The binder, a nanobody, covers a patch of strands and adjoining loops on a cupin from an unclassified Leptolyngbya, where hydrophobic side chains lie among charged ones. All structures and changes in binding described here are computed, not measured.

Target sequence: MKRPLLSIIPNQTVNHPFGYQYIQLICNRWLEILILAWKAGIGSRPHNHHLSINFTHVLSGQLLERKYCLSRGQLMVVSEKVIHQGQWTWTSPNEIHELVSLDDAARTLHFYFPGRLSLNSKQAS

Starting nanobody: QVQLQESGGGLEQPGGSLRLSCATSGVYFSAYKLGWYRQAPGKQRELVATFIGLSIKKYADFVEGRFTISRDNAKNTVYLQMNGLRPEDTAVYYCHARAGGGDGYRAENYWGQGTQVTVSS

Predicted structure:
């Protein structure tokens, strides 16, 4: 661990280019916590979290989650589900997924173990 | 370029059946929603049935089990099988997709030109 002290990011909303907003509440090498706000019908695009496990809780609204595998150089959908308010979803390390808000605005709480110390904090899951 | 082309509309008797087709290009596998809306004269466009993602189906309450949405991945085509037609089903039926735009920043809505369905009284 290169940074044993907790890093507290100011509570400032960041506008992601894909159209959702986020606030990074905590980010250190052990843990990262974000709150995301999604306008209706916007998505994160397929991505992974590298070595981190992600847990995501839907605070309000609902989102479609697609999970993918890479087969012969192509992304193939392996599962889809709607995550409703109050529910959780998770991804294992290197698992590829995307989230897409549906007909309503959504808010989600994201936990990463360990925290992502790269510029990937600007690429919300 | 995204294109949505409806076909299969026409005139039918009450209780009859029609199958609508929407041939798509540019959006079939990437759409978050892909399906059907309708608009009767003087009314607002309303959802009939849609895929959410690739496999989850959602129907409007007025469908009451009479319509079935399906897809053919080899042809990039979405279908609406309409059974038990009623005069109130008379409308222009539109193929609709919601997908990320080419710029990747915002989801966009895409619409076909529509196909007329008329159910005589």
């Amino acid at each position: 661990m290169k940074r044993p002290l907790l890093s507290i990011i100011p509570n400032q909303t960041v506008n992601h280019p894909f159209g959702y907003q986020y606030i990074q509440l905590i980010c250190n090498r052990w843990l990262e916590i974000l709150i995301l706000a999604w306008k209706a019908g916007i998505g994160s695009r397929p991505h992974n979290h590298h070595l981190s496990i992600n847990f995501t809780h839907v605070l309000s609204g609902q989102l479609l989650e697609r999970k993918y595998c890479l087969s012969r150089g192509q992304l193939m959908v392996v599962s889809e589900k709607v995550i409703h308010q109050g529910q959780w979803t998770w991804t294992s390390p290197n698992e590829i997924h995307e989230l897409v808000s549906l007909d309503d605005a959504a808010r989600t709480l994201h936990f990463y173990f360990p925290g992502r110390l790269s510029l990937n904090s600007k690429q919300a899951s | 370029q995204v294109q949505l082309q409806e076909s299969g509309g026409g005139l039918e008797q009450p209780g009859g059946s029609l199958r609508l087709s929407c041939a798509t290009s540019g959006v079939y596998f990437s759409a978050y929603k892909l399906g059907w809306y309708r608009q009767a004269p003087g009314k607002q466009r309303e959802l009939v049935a849609t895929f959410i993602g690739l496999s989850i189906k959602k129907y409007a309450d007025f469908v009451e089990g009479r319509f079935t949405i399906s897809r053919d991945n080899a042809k990039n085509t979405v279908y609406l099988q309409m059974n038990g037609l009623r005069p109130e089903d008379t409308a222009v039926y539109y193929c609709h997709a919601r997908a990320g735009g080419g710029d990747g920043y915002r989801a966009e809505n895409y619409w076909g030109q529509g196909t007329q369905v008329t159910v005589s009284s």

Numbering is sequential along each chain, not an antibody scheme, and all mutations are in the binder. Initially, CDR1 meets target Arg66, Val100 and Asp103, CDR2 lies around target Leu64 and Glu80, and CDR3 reaches target Pro17, Gly41 and Arg45. Each design is compared with the parent sequence, the best so far.

The first design makes p.Leu54His in CDR2, where leucine rests against target Val77 and Glu80. The variant shows no predicted gain or loss. Histidine gives up Val77 but keeps the backbone hydrogen bond to Glu80, which may matter more than the side chain.

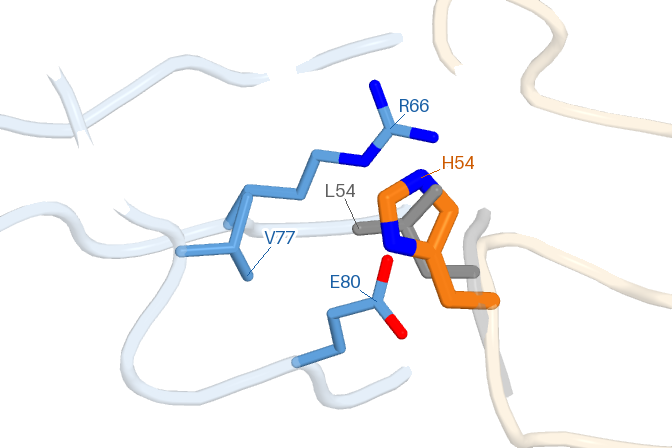
The p.Leu54His site, with the old side chain gray, the new one orange, and target Arg66, Val77 and Glu80 blue. These views use one predicted model apiece and draw its polar contacts as dashes; the text counts only contacts that most of the models share.

Next, p.Tyr32His in CDR1 and p.Tyr105Gln in CDR3 replace rings touching target Val100 and Pro17, respectively. The pair is expected to lower affinity and is dropped. The complex cannot be modelled reliably, so contacts offer no explanation and neither mutation can be blamed alone.

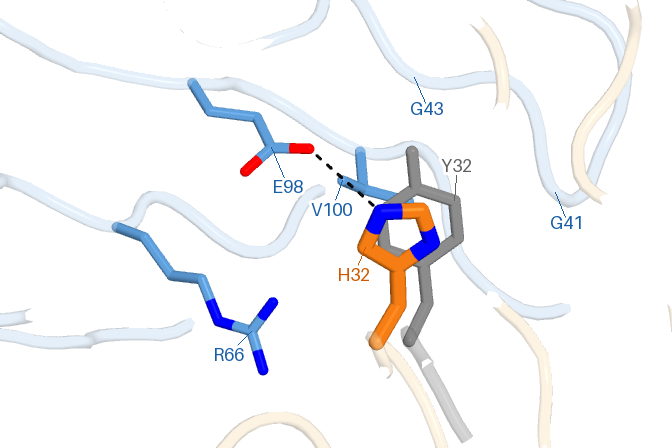
The p.Tyr32His site, with target Arg66, Glu98 and Val100.

Alone, p.Tyr105Phe removes the hydroxyl from the ring touching target Pro17. The prediction flags little change in affinity, and the parent sequence stays. Phenylalanine leans on target Phe18 instead, suggesting that the hydroxyl is dispensable.

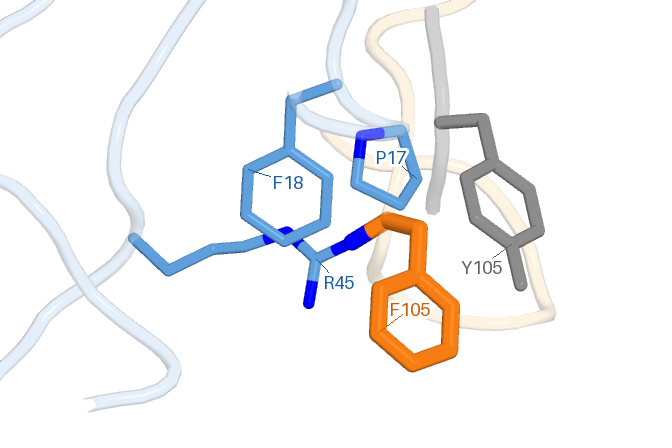
The p.Tyr105Phe site, with target Pro17, Phe18 and Arg45.

In CDR3, p.Gly100Arg replaces a glycine with no lasting target contact. This variant is a keeper, predicted to bind better. Arginine hydrogen-bonds to the backbone of target Phe18 and Gly43 and lies along Ile42 and Gly43. That reach apparently outweighs the nearby positive charge of target Arg45 and a lost salt bridge between binder Lys58 and target Asp103.

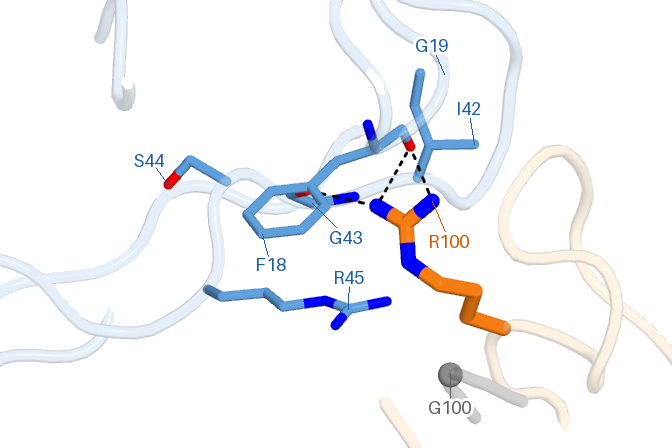
The p.Gly100Arg site, with target Phe18, Ile42, Gly43 and Arg45.

The next design pairs p.Tyr28Phe, at a CDR1 position without steady contact, with p.Arg98Lys in CDR3, where arginine grazes target Asp103. Together they are expected to raise affinity, and both carry forward. Binder Lys98 forms a salt bridge with target Asp103, and binder Arg100 gains one with target Glu98, while binder Phe28 remains unengaged. Charge pairing is a plausible cause, though neither mutation is tested alone.

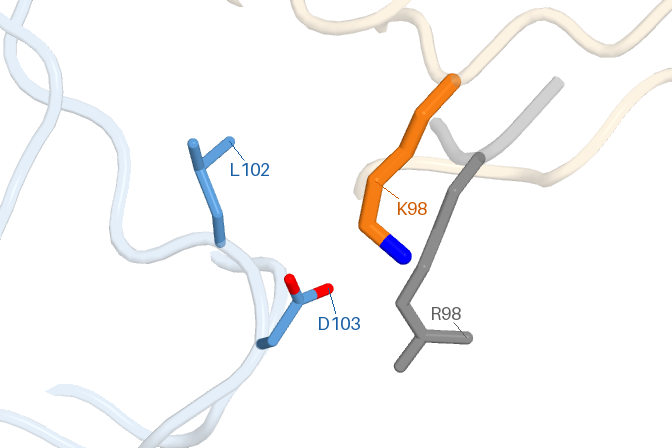
The p.Arg98Lys site, with target Leu102 and Asp103.

In CDR2, p.Gly53Leu replaces a glycine that skims target Leu64, Arg66 and Glu80. The prediction flags a large affinity loss, so glycine stays. Leucine presses against all three, and binder Tyr32 loses touch with Leu64. There may be too little room here for a bulky side chain.

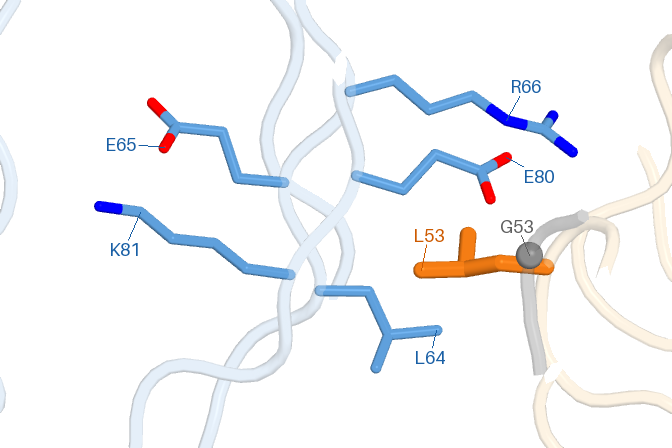
The p.Gly53Leu site, with target Leu64, Arg66 and Glu80.

Another design combines p.Gly53Leu with p.Gly104Asp, at a CDR3 glycine lightly touching target Arg45. This variant is dropped, predicted to bind far worse. Leucine meets the same target residues plus Lys81, while aspartate forms no salt bridge with Arg45. Given its effect alone, leucine probably accounts for the loss.

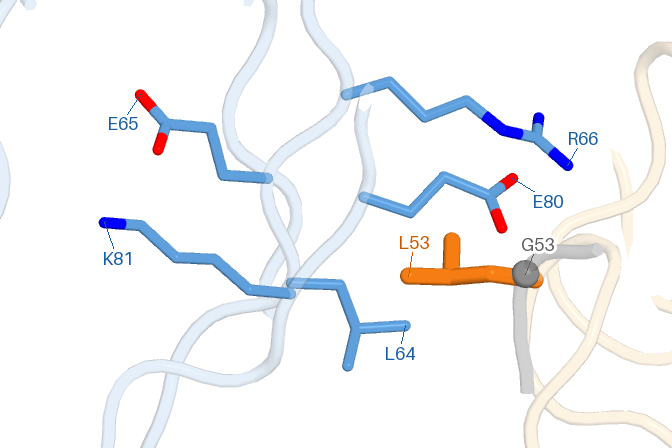
The p.Gly53Leu site in the double mutant, with target Leu64, Arg66, Glu80 and Lys81.

With p.Lys98His and p.Tyr105Gln, the binder exchanges the lysine paired with target Asp103 and a tyrosine now contacting target Phe18 and Gly43. Affinity is expected to stay about level, and neither is adopted. Histidine hydrogen-bonds to the backbone of target Gly41, and glutamine grazes target Arg45. Binder Lys58 regains its salt bridge to target Asp103, which may compensate.

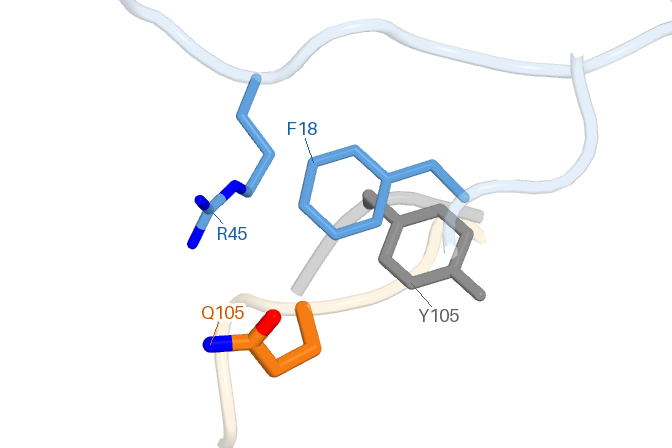
The p.Tyr105Gln site, with the old binder overlaid on the new pose and target Phe18 and Arg45.

In CDR3, p.Ala107Leu enlarges a residue that sits against target Gly41 and shares a backbone hydrogen bond with it. The prediction flags a possible affinity gain, and leucine joins the parent sequence. It preserves both interactions and also reaches target Val100, plausibly burying more hydrophobic surface.

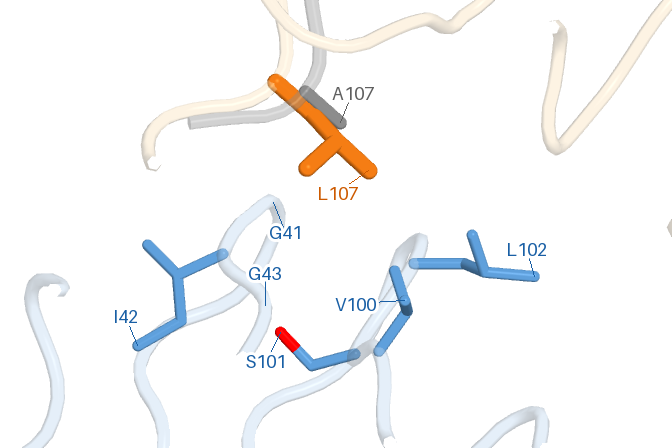
The p.Ala107Leu site, with target Gly41, Val100 and Leu102.

Also in CDR3, p.Gly101Arg changes a glycine with no steady partner, while p.Tyr105Ile replaces the ring against target Pro17 and Phe18. The variant is predicted to bind better, and both mutations are kept. The arginine finds no stable contact and the isoleucine only brushes the target, but binder Arg106 now meets target Lys39 and Gly41. Other interactions vanish, including binder Leu107 with target Val100, so the contacts do not clearly explain the gain.

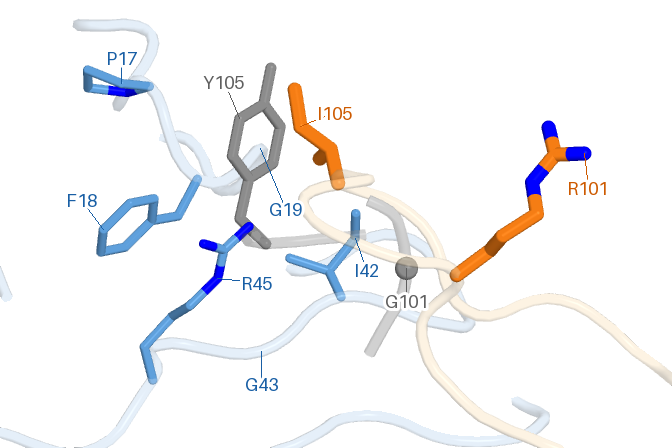
The p.Tyr105Ile and p.Gly101Arg sites, with target Pro17, Phe18 and Arg45.

With p.Gly53Tyr, a ring replaces the glycine beside target Leu64, Arg66 and Glu80. It is expected to lower affinity and is discarded. Tyrosine contacts those residues and Glu65, but binder Tyr32, Lys33 and Leu54 each lose a contact. As with leucine, bulk here seems to unsettle the surrounding fit.

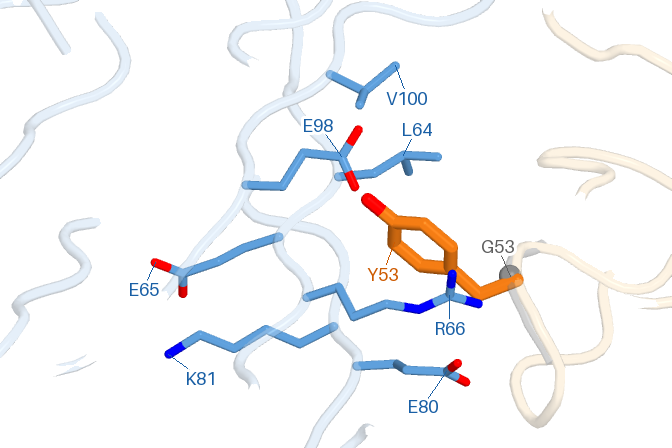
The p.Gly53Tyr site, with target Leu64, Glu65, Arg66 and Glu80.

The next design joins p.Leu54Asp, at the leucine against target Val77 and Glu80, with p.Asp103Tyr, at a binder CDR3 residue grazing target Arg45. The prediction flags essentially unchanged affinity, so neither is retained. The new aspartate keeps the backbone bond and pairs with target Arg66, a benefit perhaps cancelled by repulsion from Glu80. The tyrosine still only grazes Arg45.

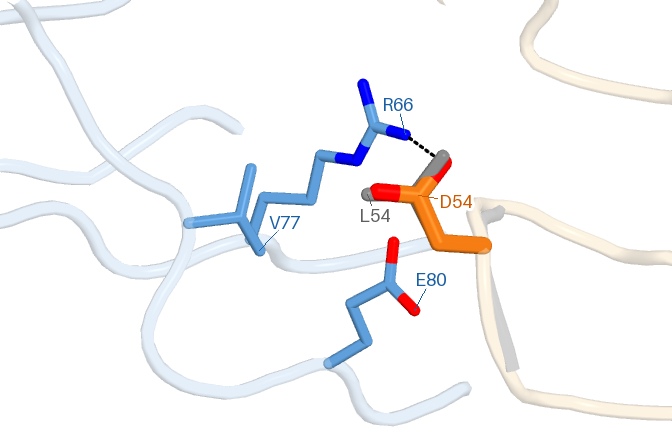
The p.Leu54Asp site, with target Arg66, Val77 and Glu80.

In CDR2, p.Ile56Arg replaces an isoleucine lying against target Glu80 and Lys81. This variant is dropped, with weaker predicted binding. Arginine shifts to target Val82, and binder Ile52 loses target Leu64. A branched hydrophobic residue probably suits the aliphatic stems of Glu80 and Lys81 better.

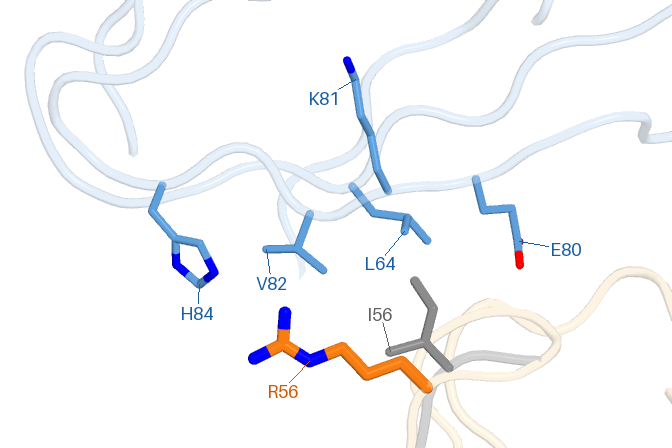
The p.Ile56Arg site, with target Glu80, Lys81 and Val82.

In CDR3, p.Arg106Gln neutralizes an arginine touching target Gly41 and the likewise positive Lys39. It is expected to leave affinity intact, and arginine stays. Glutamine hydrogen-bonds to the backbone of target Ala40 and contacts Gly41 and Ile42, apparently an even trade.

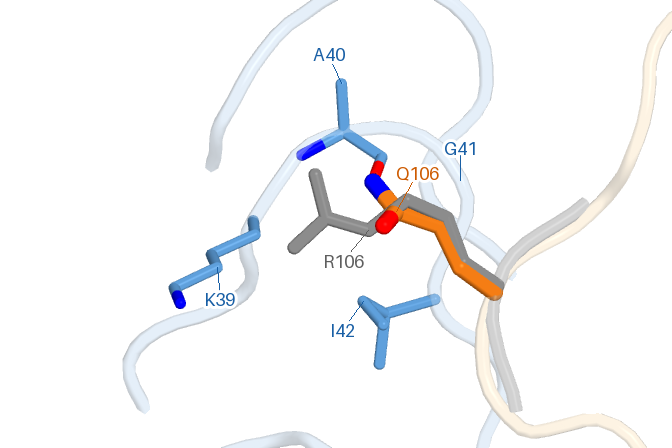
The p.Arg106Gln site, with target Lys39, Ala40, Gly41 and Ile42.

In CDR1, p.Tyr32Trp enlarges a ring that now sits among target Arg66, Glu98, Val100 and Leu102 and hydrogen-bonds to Glu98. The prediction flags a possible affinity loss, so tyrosine remains. Tryptophan keeps those neighbours and adds target Leu64 but loses the hydrogen bond, which may be worth more than extra surface.

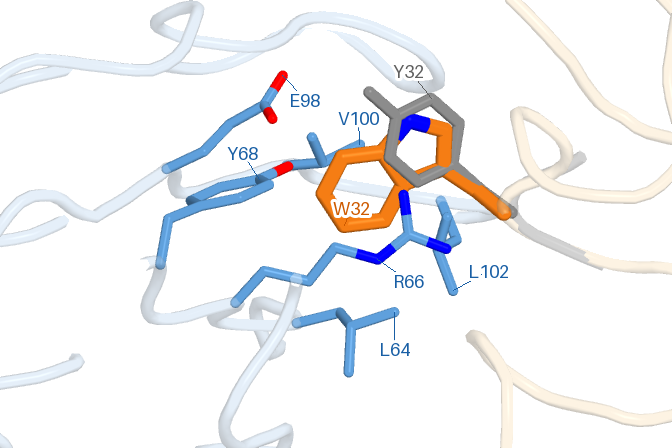
The p.Tyr32Trp site, with target Leu64, Arg66, Glu98, Val100 and Leu102.

Then p.Tyr32Phe removes that tyrosine's hydroxyl, while p.Arg100Glu reverses a charge resting against target Arg45. The variant is predicted to bind worse and is set aside. Phenylalanine cannot hydrogen-bond to target Glu98, and the new glutamate pairs with Arg45 but approaches the negative Glu98. Either mutation could be responsible.

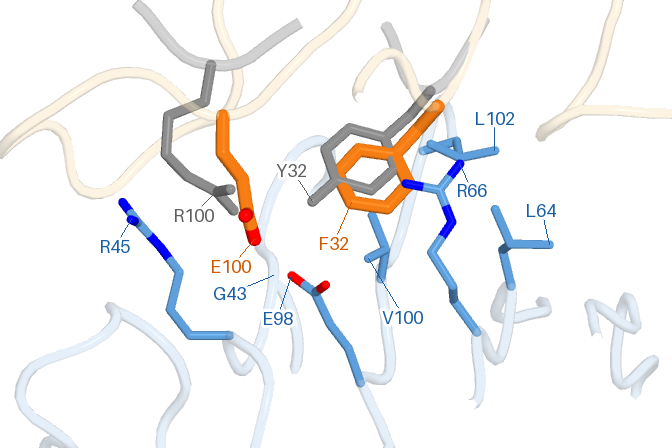
The p.Tyr32Phe and p.Arg100Glu sites, with target Arg45, Glu98 and Val100.

In CDR2, p.Leu54Gln and p.Ile56Arg replace the hydrophobic pair covering target Val77, Glu80 and Lys81. They are expected to lower affinity and are not kept. Glutamine holds Glu80 but loses Val77, and arginine again moves to target Val82. Since p.Ile56Arg is unfavorable alone, it is the likelier cause.

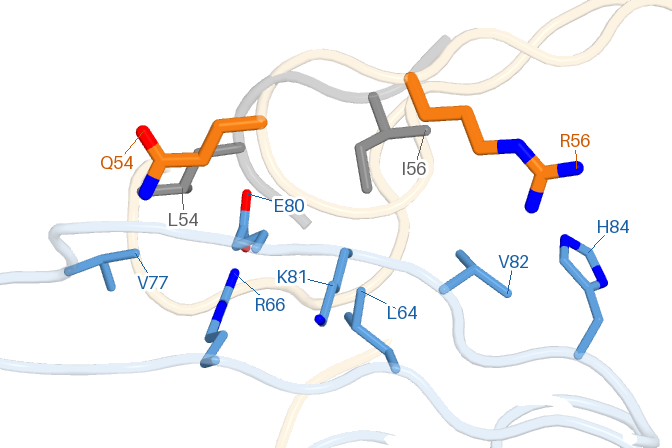
The p.Leu54Gln and p.Ile56Arg sites, with target Val77, Glu80, Lys81 and Val82.

The best design overall carries p.Tyr28Phe, p.Arg98Lys, p.Gly100Arg, p.Gly101Arg, p.Tyr105Ile and p.Ala107Leu. It is predicted to bind far better than the start, with a confidently modelled interface.

Final nanobody: QVQLQESGGGLEQPGGSLRLSCATSGVFFSAYKLGWYRQAPGKQRELVATFIGLSIKKYADFVEGRFTISRDNAKNTVYLQMNGLRPEDTAVYYCHAKARRGDGIRLENYWGQGTQVTVSS

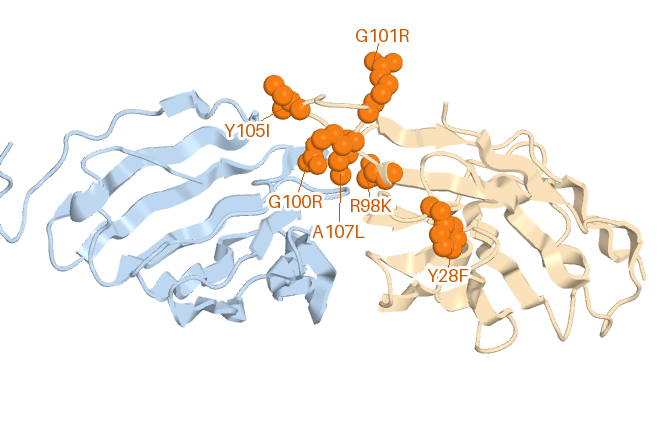
The final complex, with the target pale blue, the binder pale orange, and side chains differing from the start as orange spheres.

Against this target, the predictions favor preserving the CDR1 and CDR2 contacts while refining CDR3. Binder position 32 suits tyrosine, whose ring covers target Val100 and Leu102 while its hydroxyl can bond to target Glu98. Lysines at binder positions 33 and 98 pair with target Asp103, and hydrophobic binder Ile52 and Ile56 cover target Leu64, Glu80 and Lys81. In CDR3, the predictions favor arginine at 100 and leucine at 107, with backbone hydrogen bonds from binder Gly104 to target Arg45 and from binder Leu107 to target Gly41.

Binder positions 54, 105 and 106 appear more tolerant, although every residue tried at 54 retains the backbone bond to target Glu80. The predictions argue against bulk at binder position 53, arginine at 56 and replacing the tyrosine at 32. At both 32 and 53, a larger side chain touches more of the target yet weakens predicted binding.